Side-chain replacements in a minibinder against a staphylococcal MazG-like protein

The target is a MazG-like family protein from Staphylococcus.

Target sequence: MTNELIDLTKKIEQWAEDRNLHTADPIKQFDKLVEEFGELVKGINKQDLDVIKDSIGDMFVVLVIMSKQTDNSMVRLLEEASVETLRPKHSTVGYILNLSDLGDLLSDRISFIMPQVYELNTDLVQTCGEYGLDFTHCVALAYDEIKDRKGKMIDGKFVKEADL

Starting binder sequence: DEDEEIVEETRSDLEAIKGKVPGLDDESIDEIIDYLLEKRRKNNLSPEEWKREYKKVYKFLLKLAEFSEEEEEEQ

The two are predicted to dock like this:
């Protein structure tokens, strides 16, 4: 992972903390992750690169927040050495397998999730390779969209400042 | 033969929900089964452990189908 990605991730972690997103229930965050994956699959089925790009970035942001919610750090994960793992031919299958494991851990209130988060990051990068996209760019676009958004997490939902 | 029976049961269940789950087609079902078989060989999973791994996948796919029908949720 690049230094640019690590720097973006630090900004996303700070953005989430400023808005109390890190204190919300990771099970609700997982529901958001599943929704974003559904959007990714729709983008893939339509071969809509803009939707694919947006979904990849959004999924990463959700994973960053979930890591904070479970007392982990995506920044720390990205700074660690990579370990090669067995990969499916298509990233869609990787997401299915890895999201299944992650959802199961979270439903049991297990906070030791970063191996699954690592595998999901690998799925995201694999999708980028499949569609000629740059993963760091997808994350930058997602951060650009959220960085000026105001509000705080209340009862597991993001409440815009206007609605506070 | 144990593997064959477990695989046939797994495939049947996945095929039954295929039309409800975005991204689930014959090729992805084959890949899921192949990956679970490799995980079983690599980690020496029993038939019971296979069923637990498979049930996680099935539960997630049902959840994905549910959210895909709802369509929402724009940021």
């Amino acid at each position: 992972m690049t230094n640019e990605l690590i720097d973006l991730t630090k900004k996303i972690e700070q953005w989430a903390e400023d808005r109390n997103l890190h204190t919300a229930d990771p099970i609700k965050q997982f529901d958001k992750l599943v929704e974003e994956f559904g959007e990714l699959v729709k983008g893939i089925n339509k071969q809509d690169l803009d939707v694919i790009k947006d979904s990849i970035g959004d999924m990463f942001v959700v994973l960053v927040i979930m890591s904070k919610q479970t007392d982990n750090s995506m920044v720390r994960l990205l700074e660690e050495a990579s370990v090669e793992t067995l990969r499916p031919k298509h990233s869609t299958v990787g997401y299915i397998l890895n999201l299944s494991d992650l959802g199961d851990l979270l439903s049991d209130r297990i906070s030791f999730i970063m191996p699954q988060v690592y595998e999901l990051n690998t799925d995201l990068v694999q999708t980028c390779g499949e569609y000629g996209l740059d993963f760091t760019h997808c994350v930058a676009l997602a951060y650009d969209e959220i960085k000026d958004r105001k509000g705080k997490m209340i009862d597991g939902k993001f409440v815009k400042e206007a609605d506070l | 033969d144990e593997d064959e029976e477990i695989v046939e049961e797994t495939r049947s269940d996945l095929e039954a929900i295929k039309g409800k789950v975005p991204g689930l087609d014959d090729e992805s079902i084959d890949e899921i089964i192949d990956y679970l078989l490799e995980k079983r060989r690599k980690n020496n999973l029993s038939p019971e452990e296979w069923k637990r791994e498979y049930k996680k996948v099935y539960k997630f796919l049902l959840k994905l189908a549910e959210f895909s029908e709802e369509e929402e949720e724009e940021q």

All structures and changes in binding described here are computational predictions, and none has been checked by measurement.

(1) The replacements F60M, F67L and E71R, all in binder helix 3, are predicted to impair binding severely. In the starting design, F60 lies against target V34, F37, I96, L99 and S100, F67 covers target D31, V34 and E35, and E71 forms a salt bridge with target K42. The variant cannot be placed reliably on the target. Losing a ring from a hydrophobic patch and reversing a paired charge are both plausible causes, but neither is isolated.

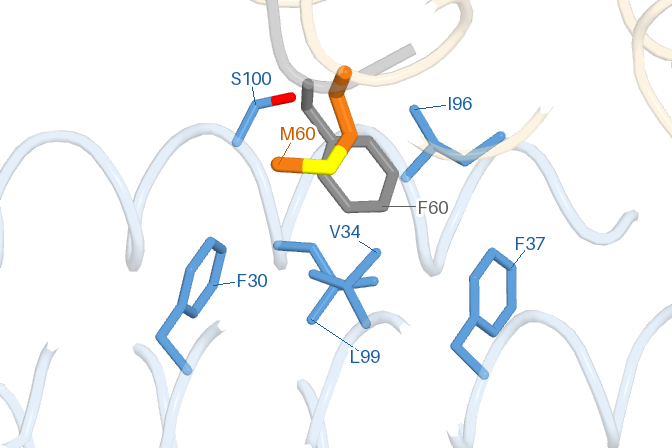
F60M is shown with the old side chain in gray, the new one in orange, and target F30, V34, F37, I96, L99 and S100 in blue. The close-ups each come from a single predicted structure, whose polar contacts are dashed; the description keeps to bonds found in a majority of the models.

(2) L64R, in helix 3, gives a far poorer predicted binder than the starting design. The leucine rests on target V34 and F37, and with arginine no dependable complex emerges. This nonpolar surface probably offers nothing to compensate for burying a charge.

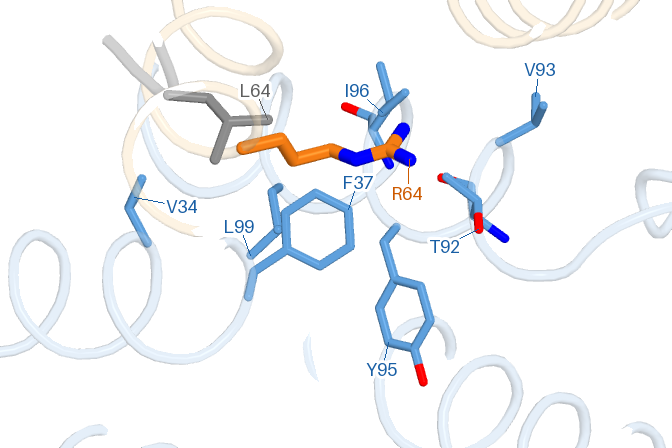
L64R is laid onto the earlier design's pose, near target V34, F37, V93 and I96.

(3) G19A, in helix 1, is predicted to improve binding, and the variant becomes the running best. Neither residue keeps a contact with the target, and elsewhere binder Y35 loses its contact with target L86, so the contacts do not explain the gain. Alanine favors helices more than glycine does and may steady the binder's fold.

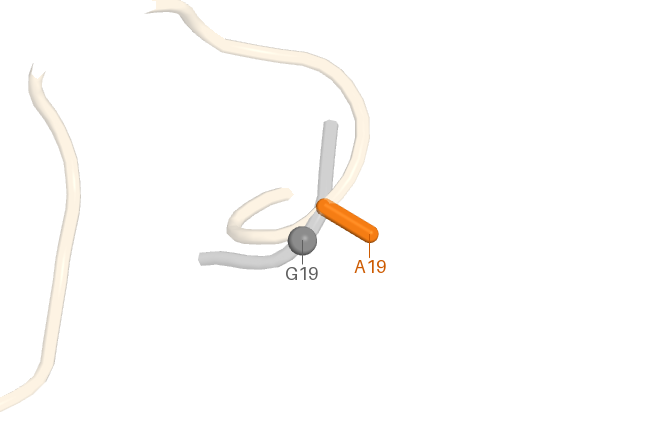
G19A is shown with no target residue close enough to be drawn.

(4) Adding E31D in helix 2 and S68T in helix 3 to the running best is predicted to impair binding. The shorter aspartate still meets target V93, and threonine grazes target K42 where serine had no stable partner. Binder Y35 and E38 also gain contact with target L86. These contacts do not account for the decline, although both new residues are less suited to a helix than those they replace.

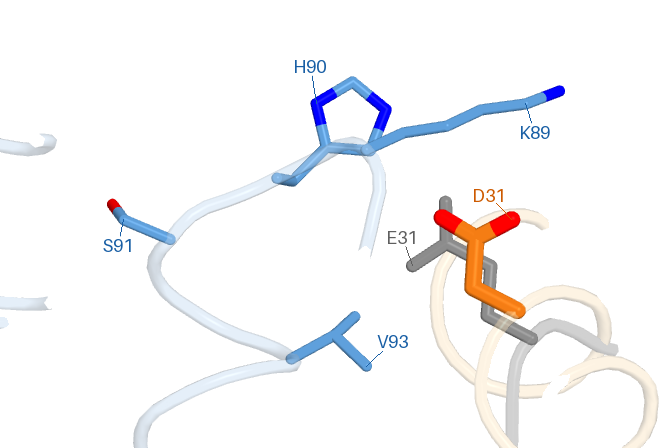
E31D is shown beside target K89, H90, S91 and V93.

(5) With I32V in helix 2 and K59Y and F67W in helix 3, the design is a much poorer predicted binder. Beforehand, I32 lightly touches target V93 and I96, K59 just reaches target S107, and F67 lies on target D31 and V34. Afterwards there is no credible bound arrangement. Tryptophan may be too bulky for its site, but its effect cannot be separated from the other two.

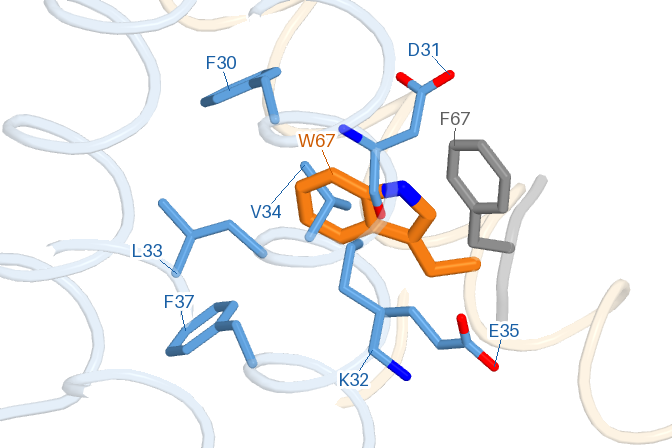
F67W is overlaid on the earlier design's pose, with target residues including F30, D31, V34 and E35.

(6) K59Q alone, in helix 3, is predicted to impair binding. Lysine makes only a glancing contact with target S107, and glutamine makes no lasting one. So small a difference is a weak explanation. The positive charge may help at longer range, since this part of the target carries acidic residues.

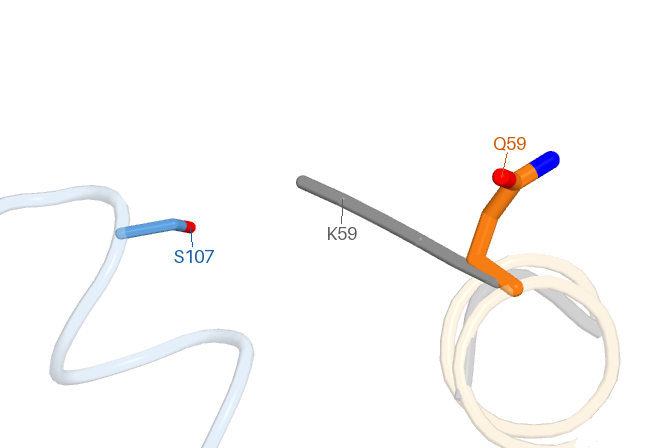
K59Q is shown with target S107.

(7) E31D and Y35H in helix 2, together with K59L in helix 3, leave predicted binding about the same, and none is carried forward. Binder position 31 stays on target V93, histidine takes over tyrosine's contact with target L97, and leucine loses the faint contact with target S107. Given variants 4 and 6, the replacements may offset one another; leucine's preference for helices, for example, could make up for the lost charge.

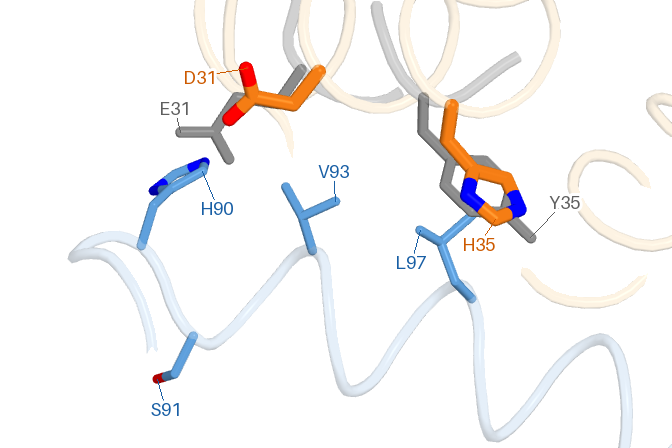
E31D and Y35H are shown with target H90, S91, V93 and L97.

(8) F67I and E71K, in helix 3, yield a better predicted binder, and both join G19A in the running best. Isoleucine keeps the contacts with target D31 and V34 and adds target E35. Binder E71 has no steady partner in the preceding design, whereas lysine lies along target E35 and E39 and forms a salt bridge with the former. A positive charge plausibly suits this acidic patch, although the two replacements are not tested separately.

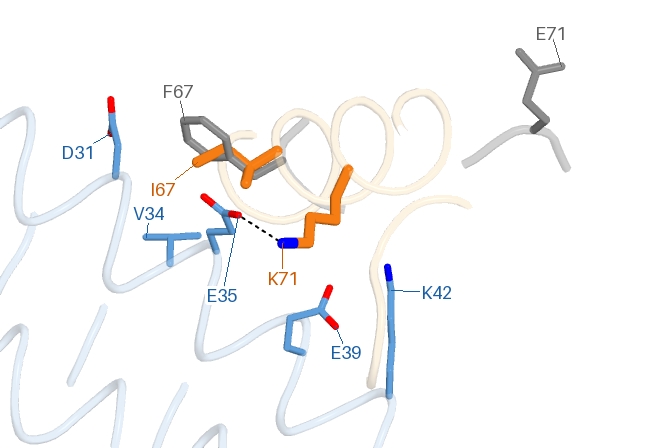
F67I and E71K are shown with target D31, V34, E35, E39 and K42.

(9) The helix 3 pair F60Y and K63Y is predicted to impair binding. Y60 keeps most of phenylalanine's partners but loses target F37. Y63 lies on target V34 and G38, giving up lysine's contact with target F30 and its salt bridge to target D31. The binder also shifts: its S28 meets target V93 and its Y35 hydrogen-bonds to target D101, while its P22, E31 and L64 leave target V41, V93 and V34, respectively. The lost salt bridge, a hydroxyl in a hydrophobic site, or both may be responsible.

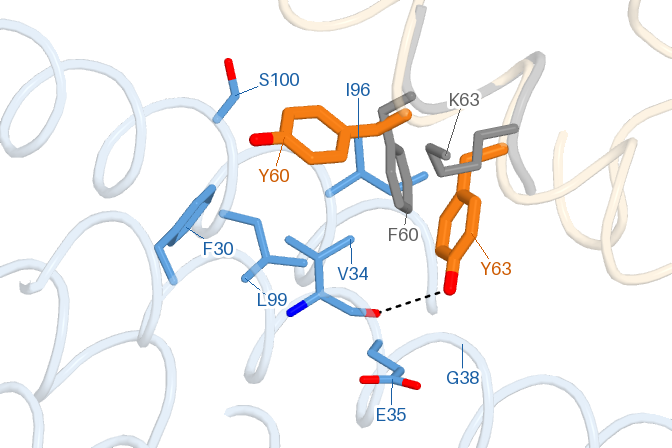
F60Y and K63Y are shown with the old binder laid onto the new pose, near target F30, V34, G38, I96 and L99.

(10) Predicted binding is essentially unchanged by K63R and K71V in helix 3, so the running best stands. Arginine preserves the salt bridge to target D31 but not the contacts with target F30 and V34. Valine still touches target E35, without the salt bridge or the reach to target E39. Unless arginine compensates, this suggests that the salt bridge at binder position 71 is dispensable.

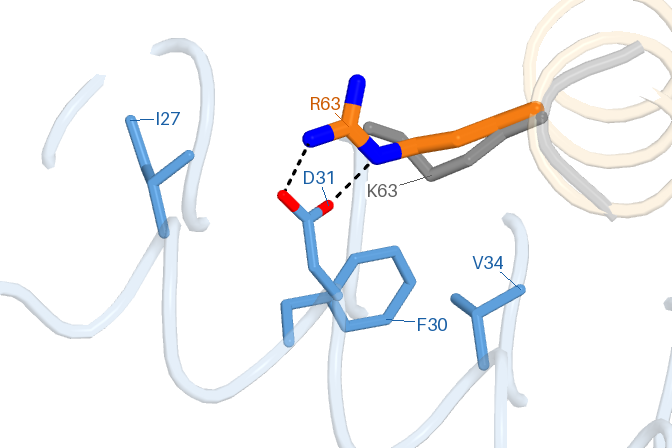
K63R is shown with target I27, F30, D31 and V34.

(11) I32V in helix 2 and I67M in helix 3 make a poorer predicted binder. The smaller valine only brushes target V93, against which isoleucine sits fully. Methionine retains target D31 and V34 but loses target E35, and binder F60 loses target F30. Looser packing at several points is a reasonable explanation, with neither replacement singled out.

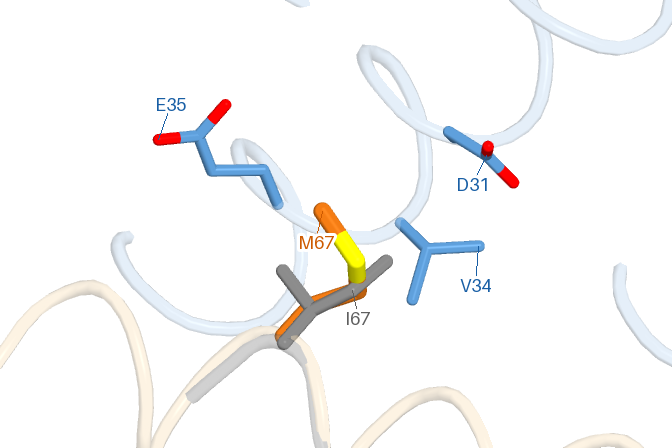
I67M is shown with target D31, V34 and E35.

(12) L61G, in helix 3, is predicted to impair binding greatly. Leucine contacts target I96, and the glycine variant has no trustworthy placement on the target. Removing the side chain takes away hydrophobic surface and probably also destabilizes the helix that presents binder F60 and L64.

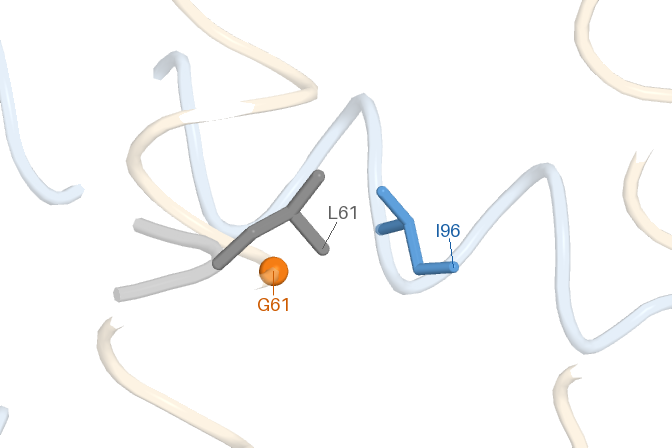
L61G is shown with target I96.

(13) The variant carrying Y35M in helix 2 and F60T in helix 3 is a far poorer predicted binder. Methionine keeps target L97 and adds target V93. Threonine retains only target S100, abandoning target F30, V34, F37, I96 and L99. Both T60 and the backbone of binder K56 gain hydrogen bonds to target S100. The uncovered hydrophobic patch is the likelier cause, and the new polar contacts apparently cannot make up for it.

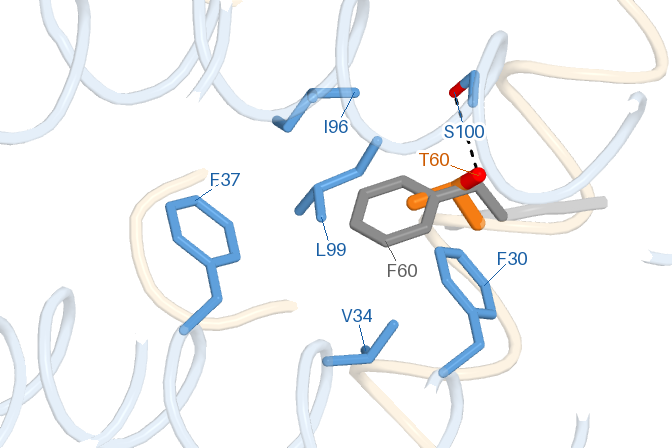
F60T is shown with target F30, V34, F37, I96, L99 and S100.

(14) S28V and Y35E in helix 2, with S68M in helix 3, are predicted to improve binding, and all three enter the running best. Valine settles against target V93, which serine hardly reaches, and glutamate maintains tyrosine's contact with target L97. Where S68 only skims target G38 and K42, methionine extends across target E35, G38, E39 and K42, plausibly filling the space left by the glycine's lack of a side chain. Fuller packing at the two former serines may explain the gain, though no replacement is isolated.

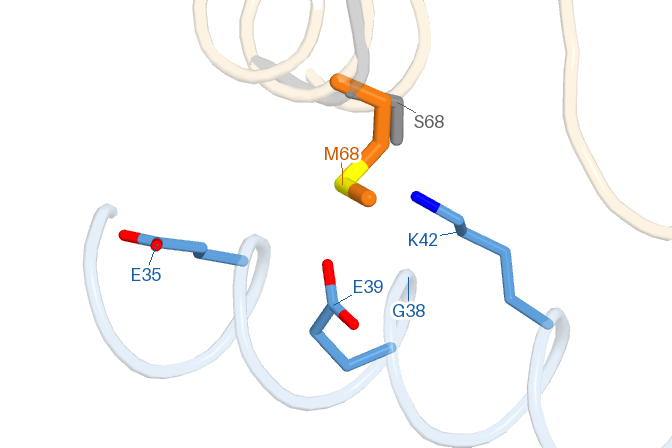
S68M is shown with target E35, G38, E39 and K42.

(15) Combining V28L in helix 2 with L61D and E72W in helix 3 is predicted to impair binding sharply. In the running best, V28 contacts target V93, L61 contacts target I96, and E72 is at the edge of target K42. The variant gives no reliable complex. A carboxylate facing target I96 is a likely cause, in keeping with variant 12, but the larger side chains at the other two positions may contribute.

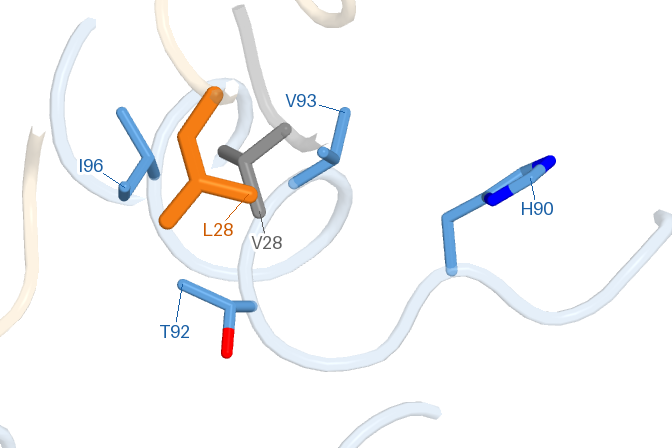
V28L is shown with target H90, T92, V93 and I96.

(16) K56S and M68S, in helix 3, produce a poorer predicted binder. K56 forms a salt bridge with target D101 and lies against target D104, whereas serine hydrogen-bonds to target D104 and the backbone of target S100. Binder K59 gains a salt bridge to target D104. At position 68, methionine's broad contact shrinks to a light touch on target G38 and K42. The new polar interactions appear not to repay the combined losses.

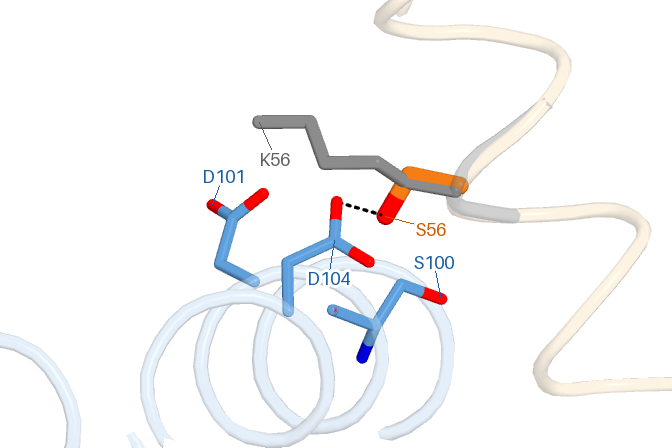
K56S is shown with target S100, D101 and D104.

The best design overall is variant 14, which carries G19A, S28V, Y35E, F67I, S68M and E71K. It is a far better predicted binder than the starting design, and its interface is modelled with confidence.

Final binder sequence: DEDEEIVEETRSDLEAIKAKVPGLDDEVIDEIIDELLEKRRKNNLSPEEWKREYKKVYKFLLKLAEIMEEKEEEQ

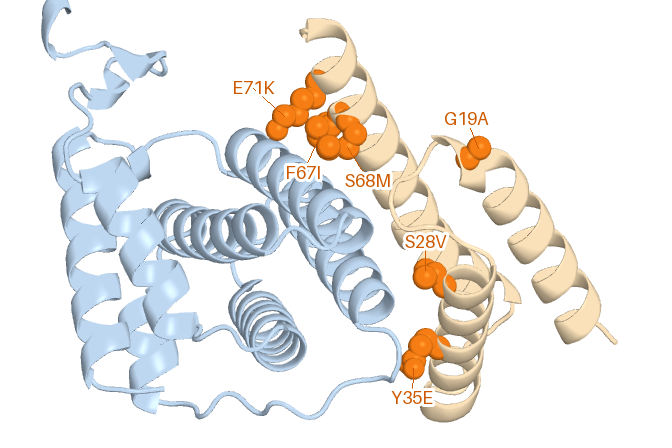
The whole final complex is shown with the target in pale blue, the binder in pale orange, and the side chains that differ from the start as orange spheres.

The predictions favor a binder whose helix 3 presents a hydrophobic core to target F30, V34, F37, I96 and L99, with phenylalanine at position 60 and leucines at 61 and 64. Around this core, the favored combinations place binder I67 against target D31, V34 and E35, binder M68 over target G38, and binder V28 and I32 against target V93. Binder lysines 56, 63 and 71 meet the acidic rim at target D101, D31 and E35/E39, respectively, although arginine at 63 with valine at 71 does about as well. Binder position 35 keeps its contact with target L97 through quite different side chains. Alanine is favored over glycine at binder position 19, and lysine over glutamine at 59, despite little or no target contact.

The predictions argue most clearly against arginine at binder position 64 and glycine at 61. With less certainty, because the replacements come in combinations, they also disfavor aspartate at 61, methionine, tyrosine or threonine at 60, tyrosine at 63, tryptophan or methionine at 67, and smaller side chains in place of I32, K56 or M68. Across these variants, they favor keeping the target's hydrophobic patch covered over trading that packing for extra hydrogen bonds.